# Mutational Analysis of a Minibinder Against an RNA Polymerase Sigma Factor

The target is an RNA polymerase sigma factor from Actinomycetes, possibly a single domain of it.

Target sequence: MTVEEFEEFYAQAAGRLTGQLYVMLGDHHEAQDVVQEAFVKGWGRRRQLDSEGRPEAWIRTVAWRLAVSRWRGRRRTADAWERTAPAGHVDGPGPEAVALVEALRHLPPKQRRTMVLHYVCDLTVEQIAAETSLSPSTIKTHLSRGRATLSRHLQDPRIEEAPDA

Starting binder sequence: MSKSERAKELLEIAEKKLETVNIPPSVRRFLKFIIKIYADILEDNYPDDNDDDEGMDNFIHQIKSIVEFLERAEEQQ

Predicted starting complex, target first:
């Protein structure tokens, strides 16, 4: 990928990827940070991005891995959410979107990623399997279990107040 | 009308309103995502039009909130 091609790729994809990572992570500043760092890494190997065939998927995977690495430090989840979701959610649909993102927080990280790749990124089971290196059977299980967990939280909001376990 | 039929009806209303309402593209994408998840959850738990329990009340409430948001957005057009 040339300099001009990479700049065009960034302009087209960065906002979309930040939104996708926001739903995965629940933290807008963290999503911005990991997507930006992933693009910096993509710049350093921009000539190879074309040969890999899916540069957007590569950036998303790197951003996800960066976020997971930072989570091992177990910081910023609750506080960052409050800072990045002020009362004026001008681009969001309001409390309903926040409630759904909150319910997604209770999913194991790999199930949450799979749910976002399918429902937000509009990827098929086969495309998710390719991006994550998991089997299609595992992806289907993640989606089924993720929907079951969300259904339980949406049907009984008192579960949402339970301790993290 | 069963609660599952009520929920399906509300989702259809939301989908139709979403196609015509003048809202930011980012909001439209989030609502399409939410509606699709809710439709799949409903199909997983209530594949028939069979009725349903108190958990469905909370589900219907969430869907109603989406419809009400879209109705307010239509009124601003």
């Amino acid at each position: 990928m040339t300099v001009e091609e990479f700049e065009e790729f960034y302009a087209q994809a960065a906002g979309r990827l930040t939104g996708q990572l926001y739903v995965m992570l629940g933290d807008h500043h963290e999503a911005q940070d990991v997507v930006q760092e992933a693009f910096v890494k993509g710049w350093g190997r921009r000539r190879q991005l074309d040969s890999e065939g899916r540069p957007e998927a590569w950036i998303r995977t790197v951003a996800w891995r960066l976020a997971v690495s930072r989570w091992r430090g177990r910081r910023r989840t609750a506080d960052a959410w409050e800072r990045t979701a002020p009362a004026g959610h001008v681009d969001g649909p309001g409390p309903e979107a926040v409630a759904l993102v909150e319910a997604l927080r209770h999913l194991p990280p790999k199930q949450r990623r799979t749910m976002v790749l399918h429902y937000v990124c509009d990827l098929t089971v086969e495309q998710i399997a390719a991006e994550t290196s998991l089997s299609p059977s595992t992806i289907k299980t993640h989606l089924s279990r993720g929907r079951a967990t969300l259904s339980r939280h949406l049907q009984d909001p008192r579960i949402e107040e339970a301790p993290d376990a | 009308m069963s609660k599952s039929e009520r929920a399906k009806e509300l989702l259809e209303i939301a989908e139709k309103k979403l196609e015509t309402v003048n809202i930011p593209p980012s909001v439209r994408r989030f609502l399409k995502f939410i509606i699709k998840i809710y439709a799949d959850i409903l199909e997983d738990n209530y594949p028939d039009d069979n009725d349903d329990d108190e958990g469905m009340d909370n589900f219907i409430h969430q869907i109603k909130s989406i419809v009400e948001f879209l109705e307010r957005a239509e009124e601003q057009q």

All structures and outcomes described here come from computation, and none has been measured.

## 1. Val27Asn and Asn58Gln

The Val27Asn/Asn58Gln design is predicted to bind about as strongly as the starting binder, which remains the working design. Asn27 gives up valine's contact with target Pro93. Gln58, in the binder's third helix, still rests against target Gln155 but loses the hydrogen bond to its backbone. Neither lost interaction appears essential here.

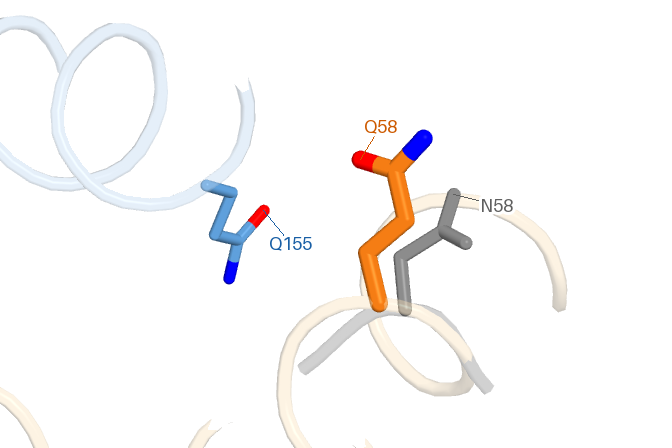
Asn58Gln beside target Gln155, with the old binder laid onto the new pose (old side chain gray, new orange, target residues blue). Only one of the repeated predictions is pictured each time, with dashes for its possible hydrogen bonds; only those that persist from model to model count as bonds in the text.

## 2. Tyr38Phe and Asp44Asn

The Tyr38Phe/Asp44Asn design is expected to bind worse. In the working design's second helix, Tyr38 lies against target Leu154 and Asp44 forms a salt bridge with target Arg147. The mutations remove a hydroxyl and a negative charge. Either loss could matter, and the variant cannot be placed reliably on the target.

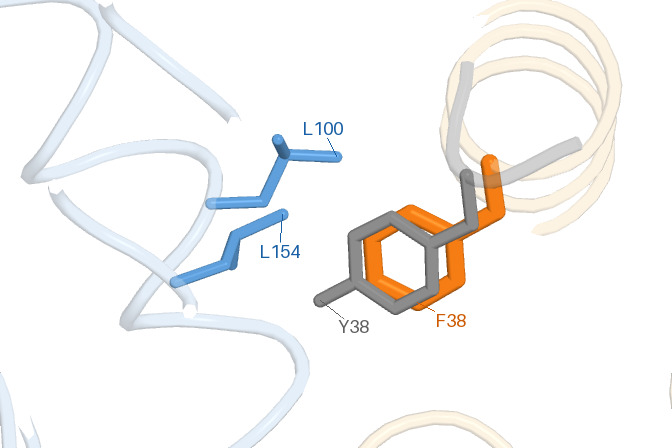
Tyr38Phe with target Leu100 and Leu154.

## 3. Asp44Gly and Phe69Lys

Following Asp44Gly and Phe69Lys, predicted affinity decreases, and no dependable binding geometry emerges. Glycine cannot pair with target Arg147 and tends to destabilize helices. In the third helix, lysine adds a charge where Phe69 only grazed target Pro93. The two effects cannot be separated.

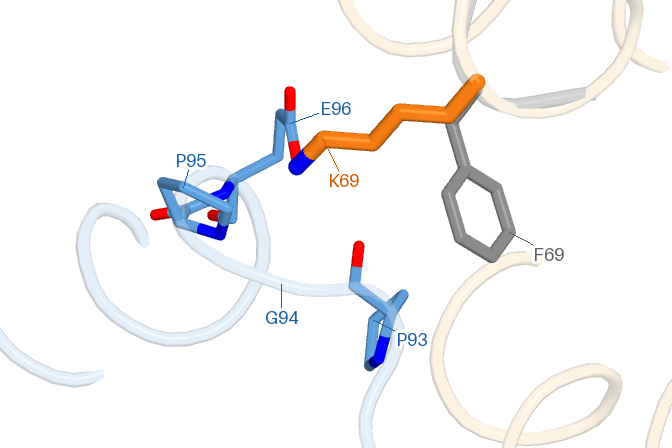
Phe69Lys laid onto the earlier pose, near target Pro93 through Glu96.

## 4. Tyr38Lys and Asn45Leu

With Tyr38Lys and Asn45Leu, computed affinity worsens, and the binder's placement becomes uncertain. Lysine is probably a poor substitute for an aromatic ring beside the hydrophobic target Leu154. Leucine, for its part, cannot reproduce the hydrogen bond from Asn45 to target Ser151.

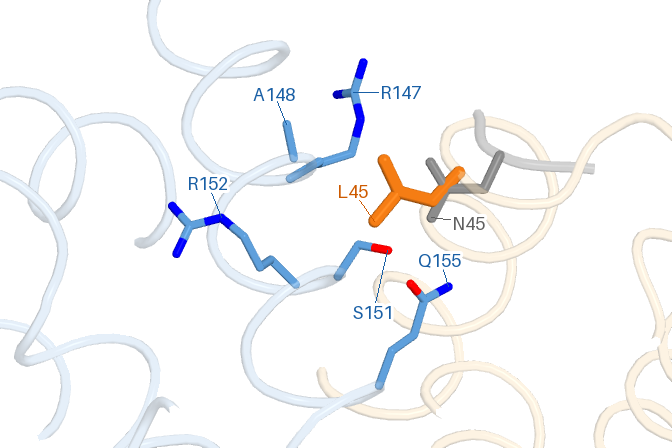
Asn45Leu laid onto the earlier pose, near target Arg147, Ser151 and Gln155.

## 5. Phe33Lys and Tyr38Phe

For Phe33Lys with Tyr38Phe, the prediction is weakened binding, without a convincing bound arrangement. Binder Phe33, in the second helix, sits among target Val23, Leu100, Tyr119 and Val120, a largely nonpolar site where burying a charge should be costly. However, Tyr38Phe also appears in design 2 and may contribute to both losses.

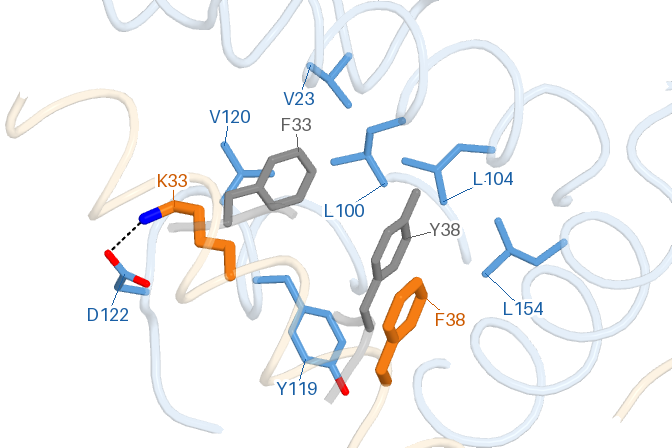
Phe33Lys and Tyr38Phe with target Val23, Leu100, Tyr119, Val120 and Leu154.

## 6. Phe30Leu and Ile41Val

According to the prediction, the Phe30Leu/Ile41Val design binds worse than the working design. Both mutations shrink hydrophobic side chains on the second helix: Phe30 meets target Val23, while Ile41 fits against target Arg147, Leu150 and Ser151. Looser packing is a plausible cause, although the new complex is too uncertain to confirm it.

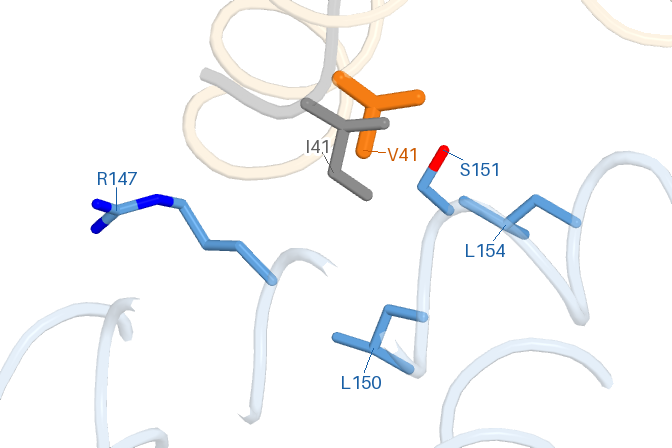
Ile41Val with target Arg147, Leu150, Ser151 and Leu154.

## 7. Phe33Ala and Asn45Ile

The Phe33Ala/Asn45Ile design is predicted to bind far more strongly and becomes the working design. Ala33 retains contact with target Tyr119 and Val120 but no longer reaches Val23 or Leu100. Ile45 exchanges the hydrogen bond to target Ser151 for glancing contact with Ser151 and Gln155.

These losses do not themselves explain the gain. Binder Phe30, however, subsequently contacts target Gly19, Glu96, Ala97 and Val120 as well as Val23, so a smaller residue at 33 may let the helix settle differently. Neither mutation is tested alone.

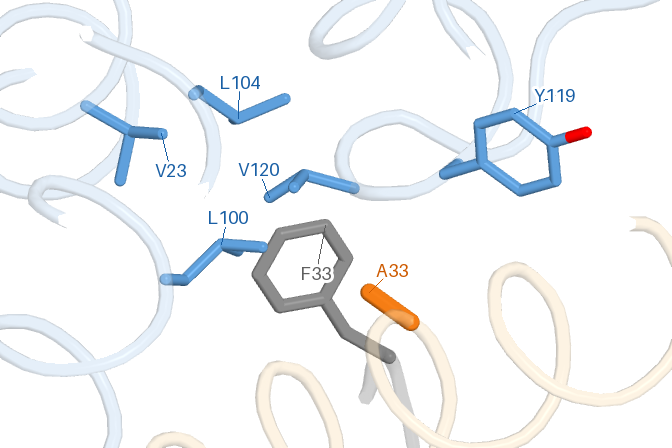
Phe33Ala with target Val23, Leu100, Tyr119 and Val120.

## 8. Val27Thr and Lys36Arg

The Val27Thr/Lys36Arg design is expected to bind better, and both mutations are carried forward. Val27 has no stable target contact by this stage, whereas the similarly sized threonine touches and hydrogen-bonds to target Glu96. Arg36 preserves lysine's packing against target Tyr119, adding a hydrogen bond to its backbone and a salt bridge with target Asp122. Arginine's broad guanidinium group is well suited to such bridging. Binder Ile37 also gains contact with target Met115, and any of these additions may contribute.

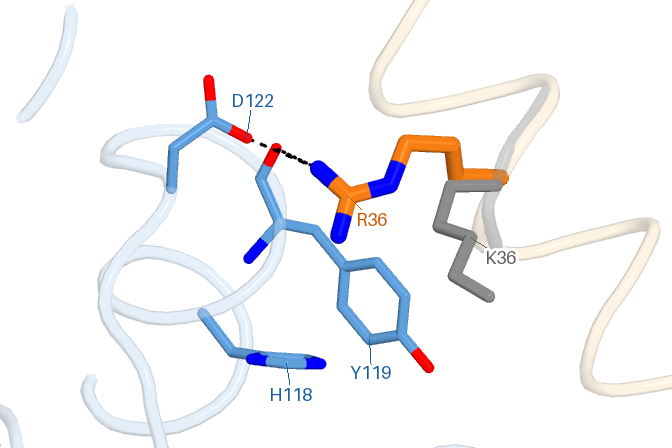
Lys36Arg with target His118, Tyr119 and Asp122.

## 9. Ile41Trp and Asn58Leu

Following Ile41Trp and Asn58Leu, predicted affinity decreases sharply, leaving no trustworthy model of the complex. Tryptophan is probably too bulky for the space Ile41 occupies against target Arg147, Leu150 and Ser151. Leu58 also lacks the amide that bonds to target Gln155, although design 1 tolerates losing that bond.

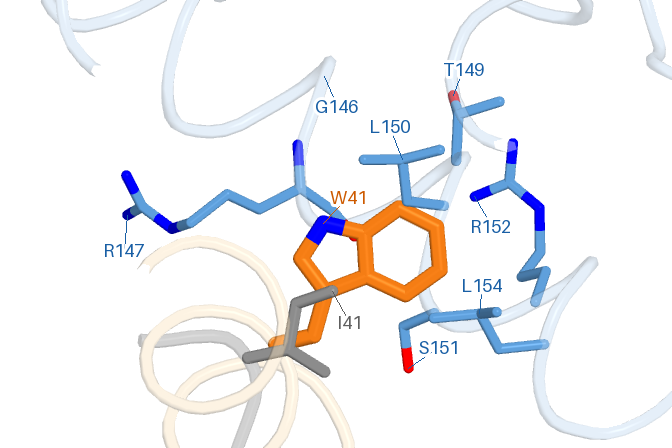
Ile41Trp laid onto the earlier pose, among target Arg147, Leu150, Ser151 and Leu154.

## 10. Phe30Tyr and Ile37Tyr

With Phe30Tyr and Ile37Tyr, computed affinity worsens greatly, and the binder's position is unresolved. Tyr30 would bring a hydroxyl into the mostly nonpolar patch around target Val23 and Ala97. Tyr37 would put a large ring where isoleucine fits against target Met115 and Tyr119. Crowding at either site could be responsible.

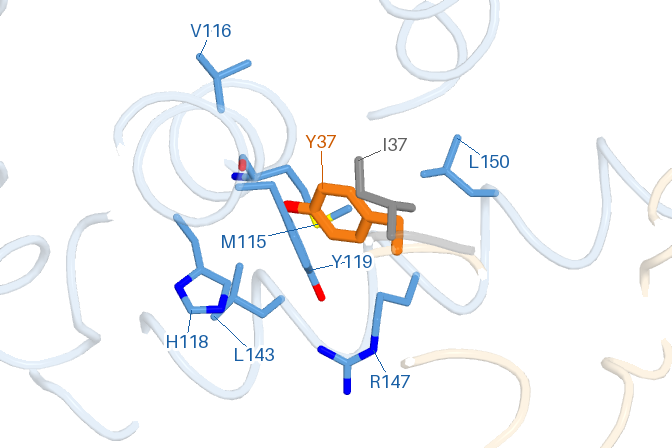
Ile37Tyr laid onto the earlier pose, near target Met115, Tyr119, Arg147 and Leu150.

## 11. Arg36Lys and Asp44Glu

For Arg36Lys with Asp44Glu, the prediction is weakened binding, although both charges are conserved. Glu44 maintains the salt bridge to target Arg147. Lys36 stays against target Tyr119 but loses both the backbone hydrogen bond and the salt bridge to target Asp122. Together with design 8, this suggests that arginine's geometry matters beyond its charge.

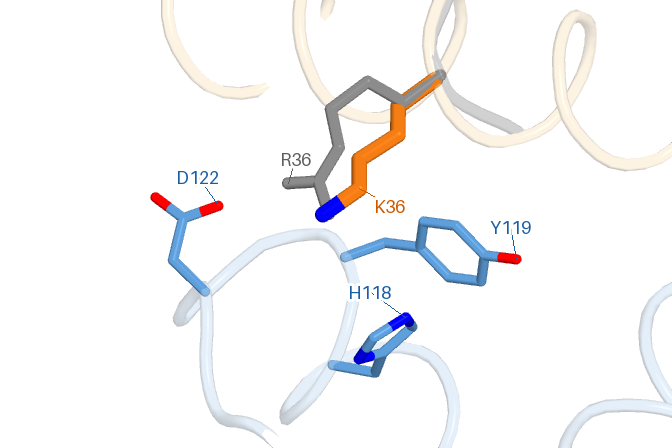
Arg36Lys with target His118, Tyr119 and Asp122.

## 12. Phe30His and Ile45Ser

According to the prediction, the Phe30His/Ile45Ser design binds worse. The smaller, more polar His30 keeps contact with target Val23 and Ala97 but loses Gly19, Glu96 and Val120. Ser45 merely brushes target Ser151, where isoleucine's contact is already marginal. The contacts point to position 30, though serine's lower helix propensity may also count.

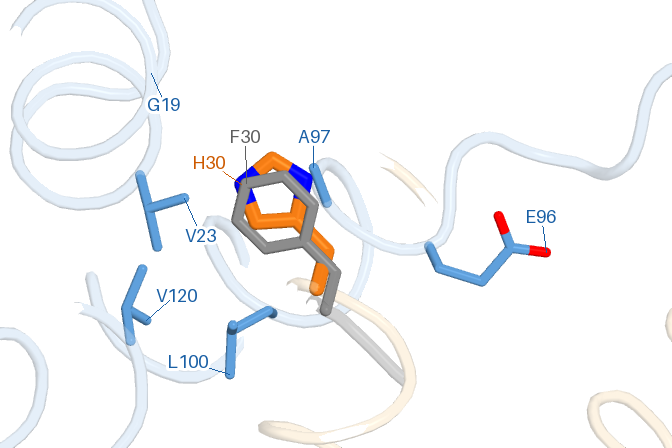
Phe30His with target Gly19, Val23, Glu96, Ala97 and Val120.

## 13. Ser26Arg and Leu31Phe

The Ser26Arg/Leu31Phe design is predicted to bind far less strongly. Both original residues, early in the second helix, skim target Glu96. Arg26 instead grazes target His28, while Phe31 presses against Glu96. Binder Thr27 and Phe30 lose their Glu96 contacts, including threonine's hydrogen bond, perhaps displaced by the new ring. An added hydrogen bond from binder Gln62 to the backbone of target Leu154 apparently does not compensate.

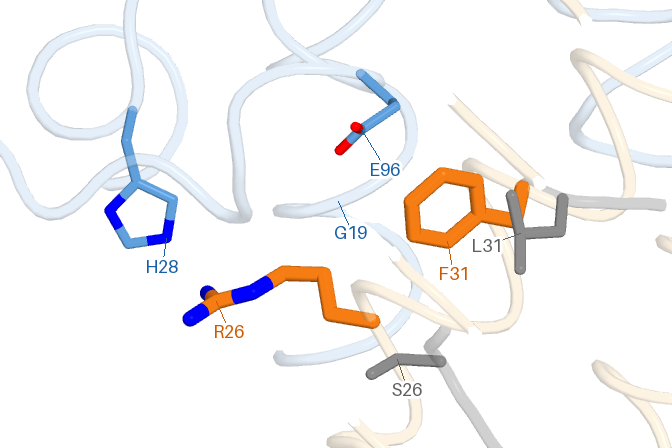
Ser26Arg and Leu31Phe with target Gly19, His28 and Glu96.

## 14. Phe30Leu and Asn58Lys

The Phe30Leu/Asn58Lys design is expected to bind worse. Of phenylalanine's partners, Leu30 retains only target Ala97, and Lys58 touches target Gln155 without the backbone hydrogen bond. The binder shifts, separating Thr27 from target Glu96 and Ile41 from target Leu150. Binder Ile37 and Ile66 now meet target Leu100 and Glu96, respectively, and binder Tyr46 hydrogen-bonds to Gln155, but these gains seem insufficient.

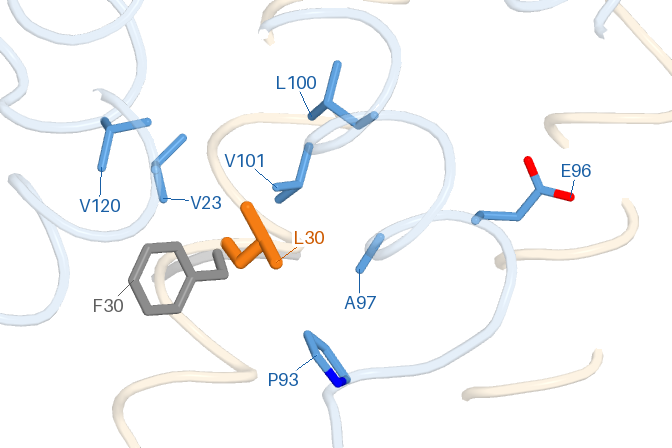
Phe30Leu with target Val23, Glu96, Ala97 and Val120.

## 15. Ile23Leu and Tyr46Leu

Following Ile23Leu and Tyr46Leu, predicted affinity increases, and this variant becomes the working design. Binder position 23 lies in a loop and position 46 in the second helix. Neither contacts the target consistently before or after mutation, so the contacts do not explain the improvement.

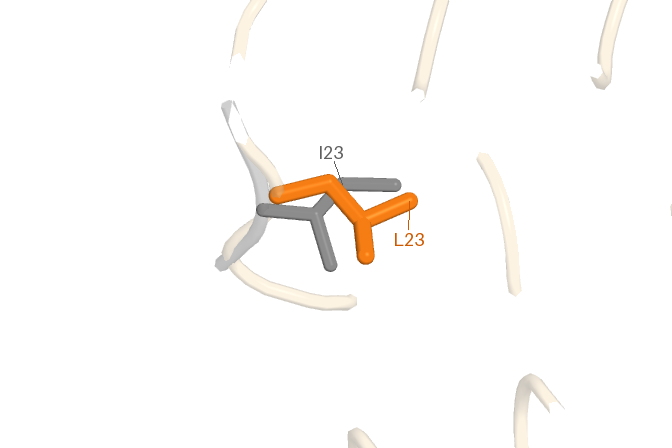
Ile23Leu, with no target residue close enough to be drawn.

## 16. Phe30Gln and Asn58Ala

With Phe30Gln and Asn58Ala, computed affinity worsens. Like histidine, Gln30 reaches only target Val23 and Ala97, suggesting that a flexible polar chain covers this patch poorly. Ala58 remains against target Gln155 but forfeits the hydrogen bond, which may add to the loss.

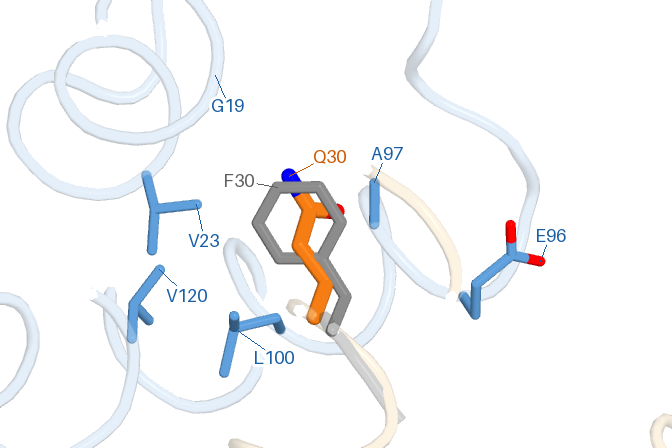
Phe30Gln with target Gly19, Val23, Glu96, Ala97 and Val120.

## 17. Phe30Trp and Phe69Met

According to the prediction, the Phe30Trp/Phe69Met design binds about as well as the working design, which is retained. Trp30 still covers target Gly19, Val23 and Val120, trading Glu96 and Ala97 for Gly92 and Pro93. Met69 makes fuller contact with target Glu96 than phenylalanine does, and binder Ile37 exchanges target Met115 for Leu100. A large, mostly nonpolar ring at position 30 appears to preserve comparable packing.

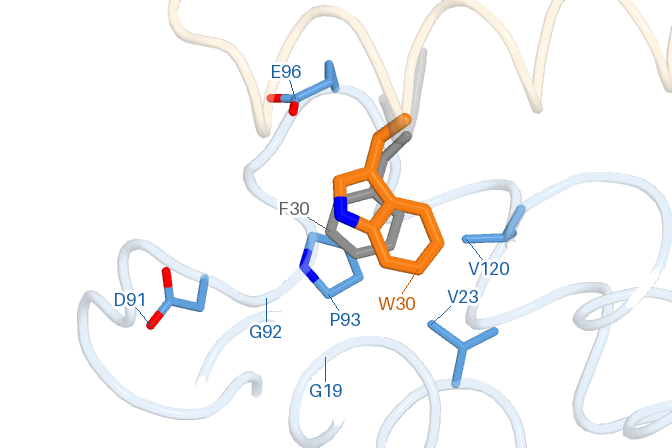
Phe30Trp with target Gly19, Val23, Gly92, Pro93 and Val120.

## The final design and the target's preferences

Design 15 is the best overall and is predicted to bind far better than the starting binder. It carries Ile23Leu, Val27Thr, Phe33Ala, Lys36Arg, Asn45Ile and Tyr46Leu.

Final binder sequence: MSKSERAKELLEIAEKKLETVNLPPSTRRFLKAIIRIYADILEDILPDDNDDDEGMDNFIHQIKSIVEFLERAEEQQ

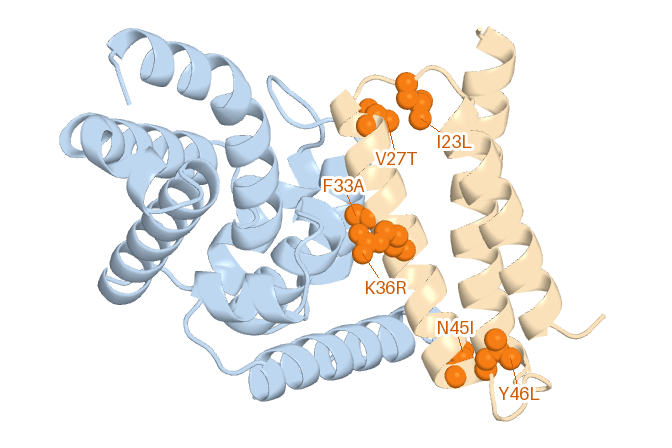
The final complex, with the target pale blue, the binder pale orange and side chains that differ from the start as orange spheres.

In this confidently modelled interface, the binder's second helix makes most of the contacts. The third helix adds Asn58 against target Gln155, and Phe59 and Gln62 against target Leu154. Because mutations come in pairs, preferences at single positions remain inferences.

For packing, the predictions favor phenylalanine or tryptophan at binder position 30, over target Val23 and Val120, and a small residue at 33, accompanied by isoleucine at 45. They favor retaining Ile37 against target Met115 and Tyr119, Tyr38 against target Leu154, and Ile41 against target Leu150. Leucines at 23 and 46 are favored together, without an evident interface role.

For polar contacts, the predictions favor threonine at 27 to hydrogen-bond with target Glu96, arginine at 36 to bridge target Tyr119 and Asp122, and an acidic residue at 44 opposite target Arg147. Binder Asp40, never varied, hydrogen-bonds to target Tyr119.

The predictions argue against smaller or more polar residues at 30, lysine at 33 or 38, bulky aromatics at 37 or 41, and enlarging positions 26 and 31 together near target Glu96.